Researcher: How can a small protein grip a surface where aromatic and aliphatic side chains lie among charges and exposed backbone groups? It has to cover the greasy parts without leaving polar groups buried and unpaired. Our target is a DUF192 domain-containing protein from Nitrosomonas, and the binder is a 66-residue minibinder.

Target sequence: MIMKVARYTCLLMLTVACSTGVATDEQTTKCTLHFSTGQILTNVPVAETQMEQERGLSKTHDVSRGMLFIWPQAAMRVFWMRDTWMPLQVGFFDSSGNLFQIEDMEPNTDTLHESKQAANMALELASGQYQAMGFVAGKTVLLRGQCN

Starting binder: GAANMVPEDPRRLRELARTAERALAAGPGRFWEVFMRLFPQYIVTEEQAEQLLRFLIVMAEVAAAQ

Predicted structure:
Amino acid sequence: MIMKVARYTCLLMLTVACSTGVATDEQTTKCTLHFSTGQILTNVPVAETQMEQERGLSKTHDVSRGMLFIWPQAAMRVFWMRDTWMPLQVGFFDSSGNLFQIEDMEPNTDTLHESKQAANMALELASGQYQAMGFVAGKTVLLRGQCN
Amino acid sequence: GAANMVPEDPRRLRELARTAERALAAGPGRFWEVFMRLFPQYIVTEEQAEQLLRFLIVMAEVAAAQ
């Protein structure tokens, strides 16, 4: 009797709690990114869905892993810092992986940050990380990613 | 994060661009109203609405060239 009640209650509570926290986190793809500088960024979360991309790194103080945005086709992109508490930079990459633009973005602003060319990838990093990694617009190439 | 203004269907993008063109031609006072109908999830100013309407046209032009 008690084990039957406990099994149903545990499964419901575990699945609800796990689904709410774990399913959201586990549905986020992560990639290890290799750059022409020799730098490697590990466990970079990927924003693939509309919801993930609109959320970005909003409402968090932990931006240490950055976020990679991907699209199947290159297009003009716009970014903003609504509800985004940490200062970020966004880099825009073309379909060949060339970093062609870096934008500085101030926390909690609605300023529009538009790509100057079509991009199929963008990478948000904490402000200062592009400089620290030696990433330079017009020079740096994202060579490959290994994603899980 | 990124604003989601690029629909999966390229025909829809062309329709958005045409709507943006009409709003811009109508002049100030129409930008916010039209933008809010297209993207009600985004709260923007009249100036930002104009910027984004112009950007929709650029998006459609770039997509058509590909």
């Amino acid at each position: 009797m008690i084990m039957k009640v406990a099994r149903y209650t545990c499964l419901l509570m575990l699945t609800v709690a796990c689904s709410t926290g774990v399913a959201t986190d586990e549905q986020t793809t992560k990639c290890t990114l290799h750059f022409s500088t020799g730098q490697i960024l590990t466990n970079v979360p990927v924003a693939e869905t509309q919801m993930e991309q609109e959320r970005g790194l909003s409402k968090t103080h932990d931006v240490s892993r950055g976020m990679l945005f991907i699209w199947p086709q290159a297009a003009m992109r716009v970014f903003w810092m609504r509800d985004t508490w940490m200062p970020l930079q966004v880099g825009f990459f073309d379909s060949s992986g060339n970093l062609f633009q870096i934008e500085d973005m101030e926390p909690n602003t609605d300023t529009l940050h538009e790509s100057k060319q079509a991009a199929n990838m963008a990478l948000e990093l904490a402000s200062g990380q592009y400089q620290a990694m030696g990433f330079v617009a017009g020079k740096t190439v994202l060579l490959r990613g290994q994603c899980n | 994060g990124a604003a989601n203004m690029v629909p999966e269907d390229p025909r829809r993008l062309r329709e958005l661009a045409r709507t943006a063109e009409r709003a811009l031609a109508a002049g100030p006072g129409r930008f916010w109203e039209v933008f809010m109908r297209l993207f009600p999830q985004y709260i923007v100013t009249e100036e930002q609405a104009e910027q984004l309407l112009r950007f929709l046209i650029v998006m459609a032009e770039v997509a058509a060239a590909q």

Modeller: The structures are computed, and every change in binding is a prediction rather than a measurement. The binder meets the target through its N-terminal loop, a loop around position 42, and helix 3. Each candidate is made from the current lead and compared with it, beginning with the starting design.

Researcher: What does Y42I do in the binder's internal loop?

Modeller: It is predicted to bind worse. Y42 lies against the target's E54 and W80 and hydrogen-bonds to E54. The candidate has no reliable pose, but isoleucine lacks both the ring and the hydroxyl, which may explain the loss.

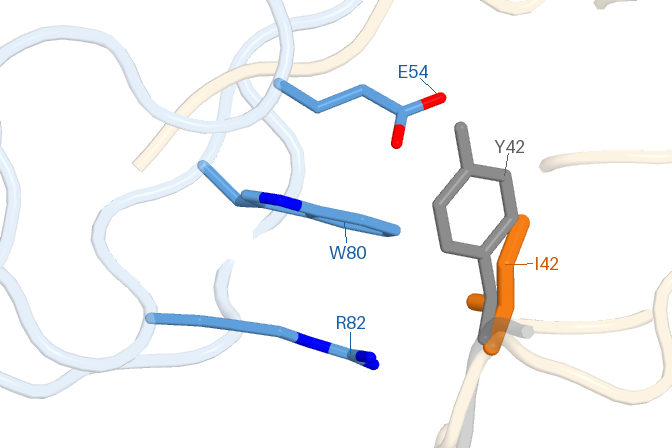
Y42I laid onto the earlier design's pose, with the old side chain gray, the new one orange, and target residues E54, W80 and R82 blue. Here and below, any dashes link polar atoms that lie close in one sampled model; only those that persist from model to model count as bonds in the text.

Researcher: And I43D, next door?

Modeller: That underperforms in silico. I43 hydrogen-bonds to the target's R82 through its backbone, which aspartate could also do. With the new geometry uncertain, the contacts don't explain the result.

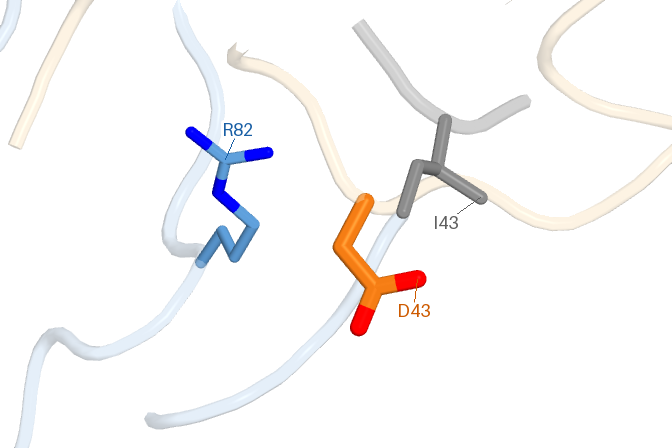
I43D beside the target's R82.

Researcher: What about L52H, in helix 3?

Modeller: Predicted binding is about the same, so leucine stays. It rests on the target's V78 and L112. Histidine might cover some of that nonpolar surface, though its placement is unclear.

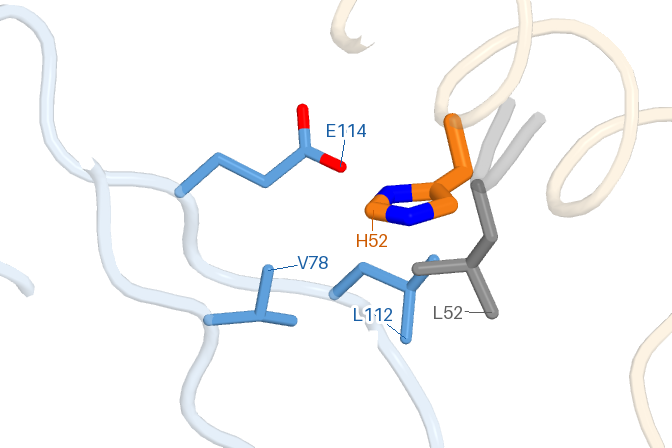
L52H with target residues V78, L112 and E114.

Researcher: How does N4A fare in the N-terminal loop?

Modeller: It is predicted to destabilize the complex. N4 sits against the target's Q50. Alanine is shorter and has no amide, so it may give up that contact, but there is no trustworthy structure to check.

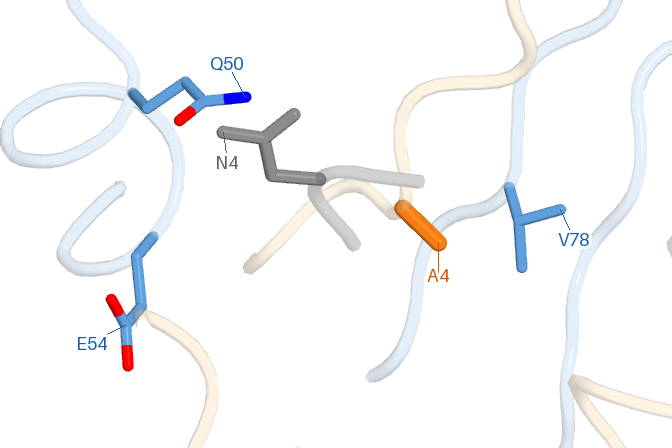
N4A with target residues Q50, E54 and V78.

Researcher: Back in helix 3, what happens with L52Y?

Modeller: This candidate is predicted to bind worse, and its pose is unresolved. Since histidine is tolerated, the larger tyrosine may simply fit poorly where leucine meets the target's V78 and L112.

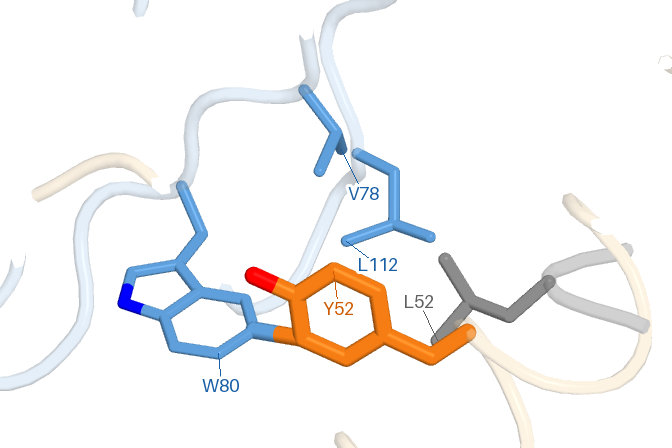
L52Y with target residues V78, W80 and L112.

Researcher: And N4T?

Modeller: It underperforms in silico. Threonine can't be placed reliably, but its result and alanine's together suggest that asparagine's reach and amide suit the spot beside the target's Q50. Polarity alone seems insufficient.

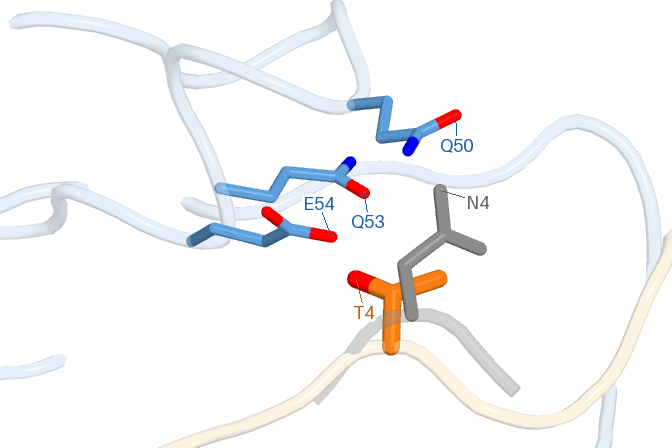
N4T overlaid on the earlier pose, near the target's Q50, Q53 and E54.

Researcher: What comes of A2E?

Modeller: The swap is predicted to destabilize the complex. A2 makes a backbone hydrogen bond with the target's Q53 and tucks against F69 and F79. Putting a charge against those rings could be costly, although glutamate's position is uncertain.

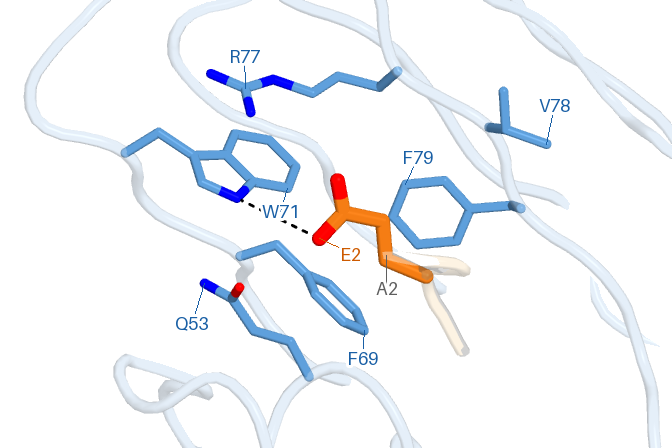
A2E with target residues including Q53, F69 and F79.

Researcher: What about Q51I, on helix 3?

Modeller: It is predicted to bind worse. Q51 leans on the target's L112, which might seem a natural partner for isoleucine. No dependable pose emerges, and the old contact doesn't account for the loss.

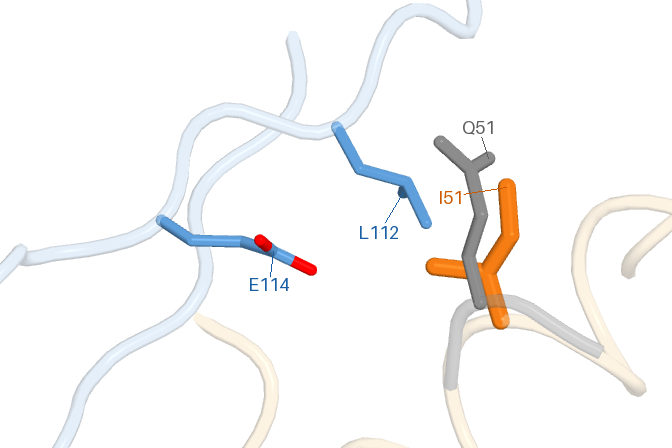
Q51I beside the target's L112 and E114.

Researcher: And Q66L, at the binder's C-terminus?

Modeller: That underperforms in silico, so the starting design remains the current lead. Q66 only grazes the target's A74 and A118, and leucine's placement is unsettled, leaving the cause unclear.

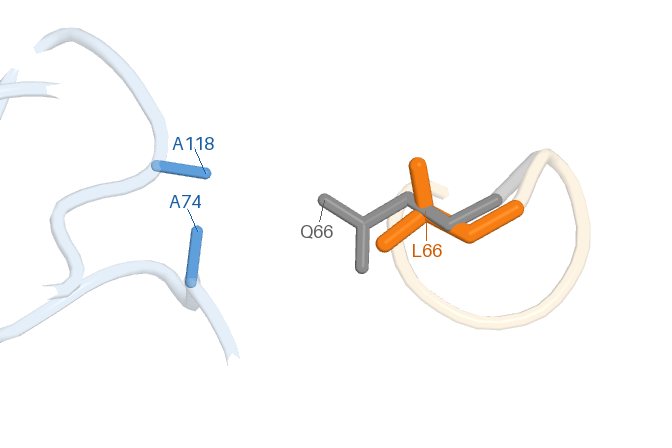
Q66L overlaid on the earlier pose, with the target's A74 and A118.

Researcher: What does V58R do on helix 3?

Modeller: It is predicted to bind far better and becomes the current lead. Valine rests on the target's M76, whereas arginine forms a salt bridge with E114. Its long, positively charged side chain reaches a partner that valine cannot pair with, which probably explains the gain. Elsewhere, the binder's Q48 now contacts the target's L112.

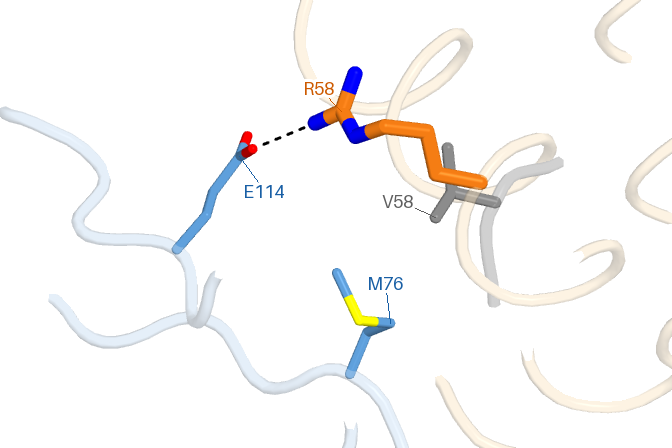
V58R with target residues M76 and E114.

Researcher: With R58 in place, how does A3L fare?

Modeller: It is predicted to stabilize the complex greatly, and it is carried forward. Position 3 keeps its backbone-to-backbone hydrogen bond with the target's V78. Alanine's packing is limited to W80, while leucine spreads over V78, F79 and W80, and the binder's V44 also comes to rest on W80. The likely benefit is more buried nonpolar surface around an existing backbone pairing.

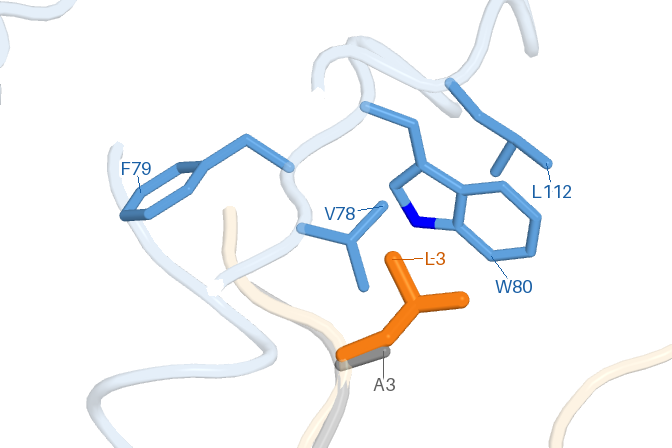
A3L with target residues V78, F79, W80 and L112.

Researcher: What does I43D do in this background?

Modeller: It performs about the same in silico, so I43 stays. The backbone hydrogen bond to the target's R82 persists with either residue, and aspartate gains no salt bridge. The same swap is unfavorable in the starting design, so its effect appears to depend on the rest of the binder.

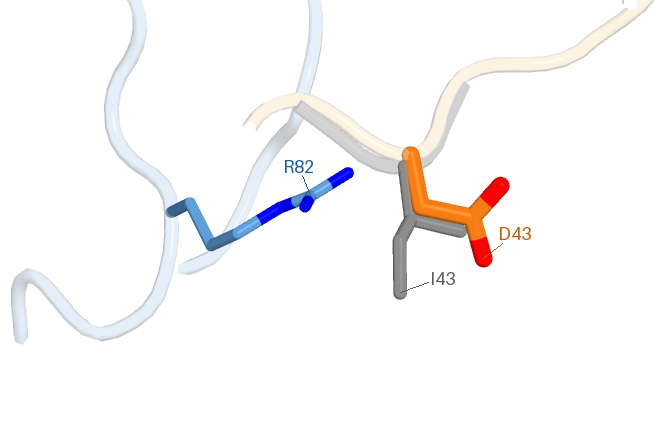
I43D and the target's R82.

Researcher: And A2K?

Modeller: That is predicted to bind worse. Lysine retains the backbone bond to the target's Q53 and the contacts with Q53, F69 and F79, and it also reaches W71. However, it brings a positive charge close to the target's R77. Repulsion may contribute, but glutamate also does poorly here, so this aromatic site may disfavor long charged side chains of either sign.

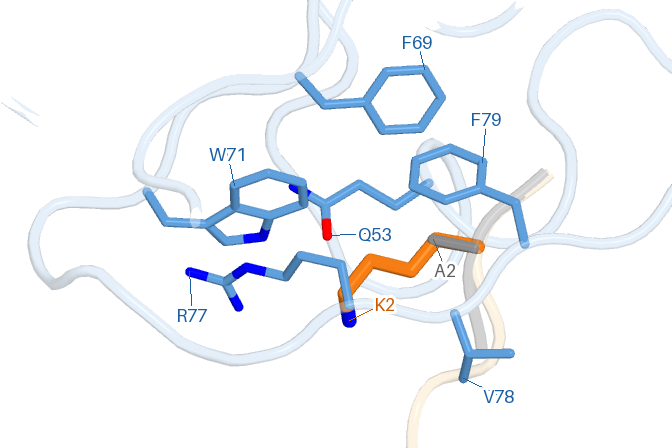
A2K with target residues including F69, W71, R77 and F79.

Researcher: What happens with M59A, in helix 3?

Modeller: It outperforms the current lead in silico and replaces it. Alanine still touches the target's M76, as methionine does, and the binder's E8 picks up a contact with the target's P72. A smaller side chain may let the helix settle more comfortably, though the contacts don't establish that.

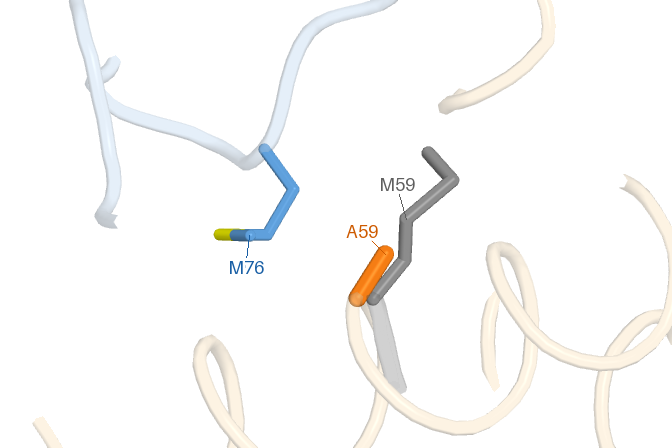
M59A beside the target's M76.

Researcher: What about E8G, in the N-terminal loop?

Modeller: Predicted stability is essentially unchanged, and E8 is retained. Glycine gives up the contact with the target's P72 and only brushes Q73. That suggests the P72 contact contributes little and is unlikely to explain the gain from M59A.

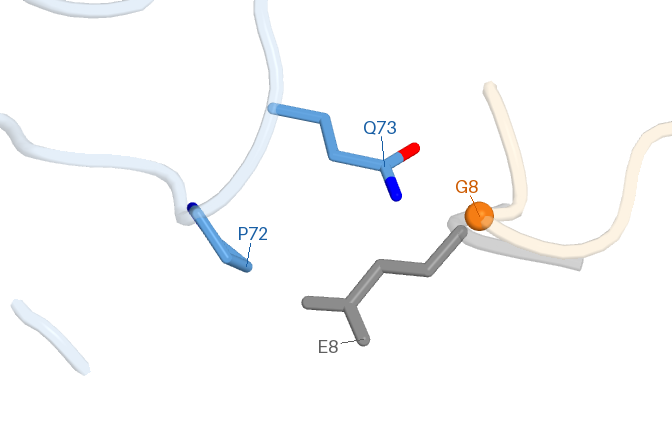
E8G with target residues P72 and Q73.

Researcher: How does A2V compare?

Modeller: It is predicted to bind about as well, so alanine stays. Valine keeps alanine's contacts and adds the target's W71, but the binder's G1 loses a backbone hydrogen bond to the target's E124. Those effects may cancel. A small nonpolar residue appears acceptable here.

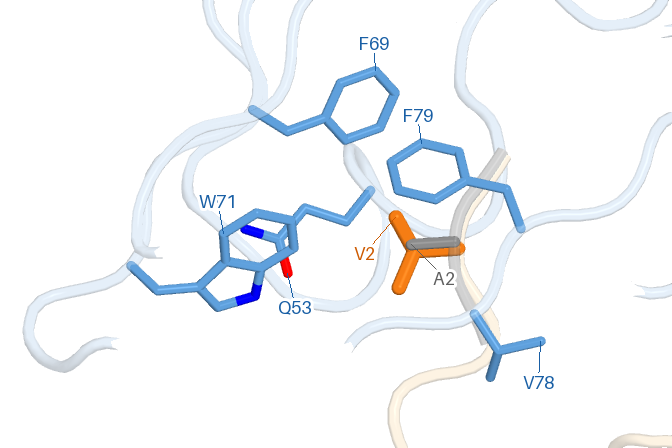
A2V with target residues including Q53, F69, W71 and F79.

Researcher: And G1Q?

Modeller: It comes out about level in silico and is not kept. The backbone bonds to the target's W80 and E124 remain. Glutamine also lies against E54, S58 and W80 and hydrogen-bonds to the backbone of R82. The cost of immobilizing a flexible side chain may offset these additions.

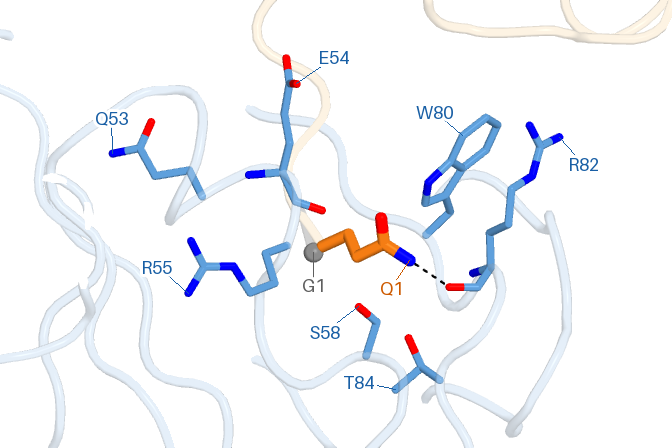
G1Q with target residues including E54, S58, W80 and R82.

Researcher: Which design is best overall?

Modeller: The one carrying A3L, V58R and M59A. It is predicted to bind far better than the start, and its interface is modelled with confidence.

Final binder: GALNMVPEDPRRLRELARTAERALAAGPGRFWEVFMRLFPQYIVTEEQAEQLLRFLIRAAEVAAAQ

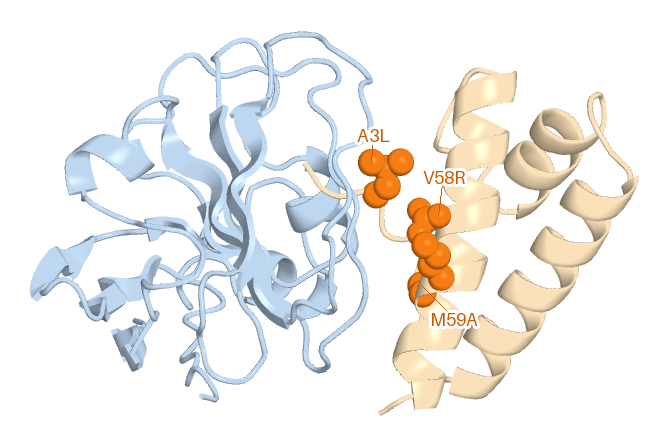
The whole final complex, with the target pale blue, the binder pale orange, and side chains that differ from the start as orange spheres.

Researcher: So what does this target want from a binder?

Modeller: The predictions favor an N-terminal loop whose backbone pairs with the target's W80, Q53 and V78. Along that loop, they prefer a small nonpolar residue at binder position 2, leucine at 3 to cover the target's V78, F79 and W80, and asparagine at 4, which in the final model hydrogen-bonds to the target's Q50, Q53 and W71. The binder's Y42 suits the target's E54 and W80, while position 43 contributes through its backbone.

On helix 3, they favor arginine at 58 and glutamine at 51, both engaging the target's E114 in the final model, leucine or histidine at 52, and alanine over methionine at 59. The binder's F55 and V62 also cover the target's M76, though no swap tests them.

The predictions argue against long charged residues at binder position 2, alanine or threonine at 4, isoleucine at 42 or 51, tyrosine at 52, and leucine at 66. Extra contacts alone, as at positions 1 and 2, do not ensure better predicted binding.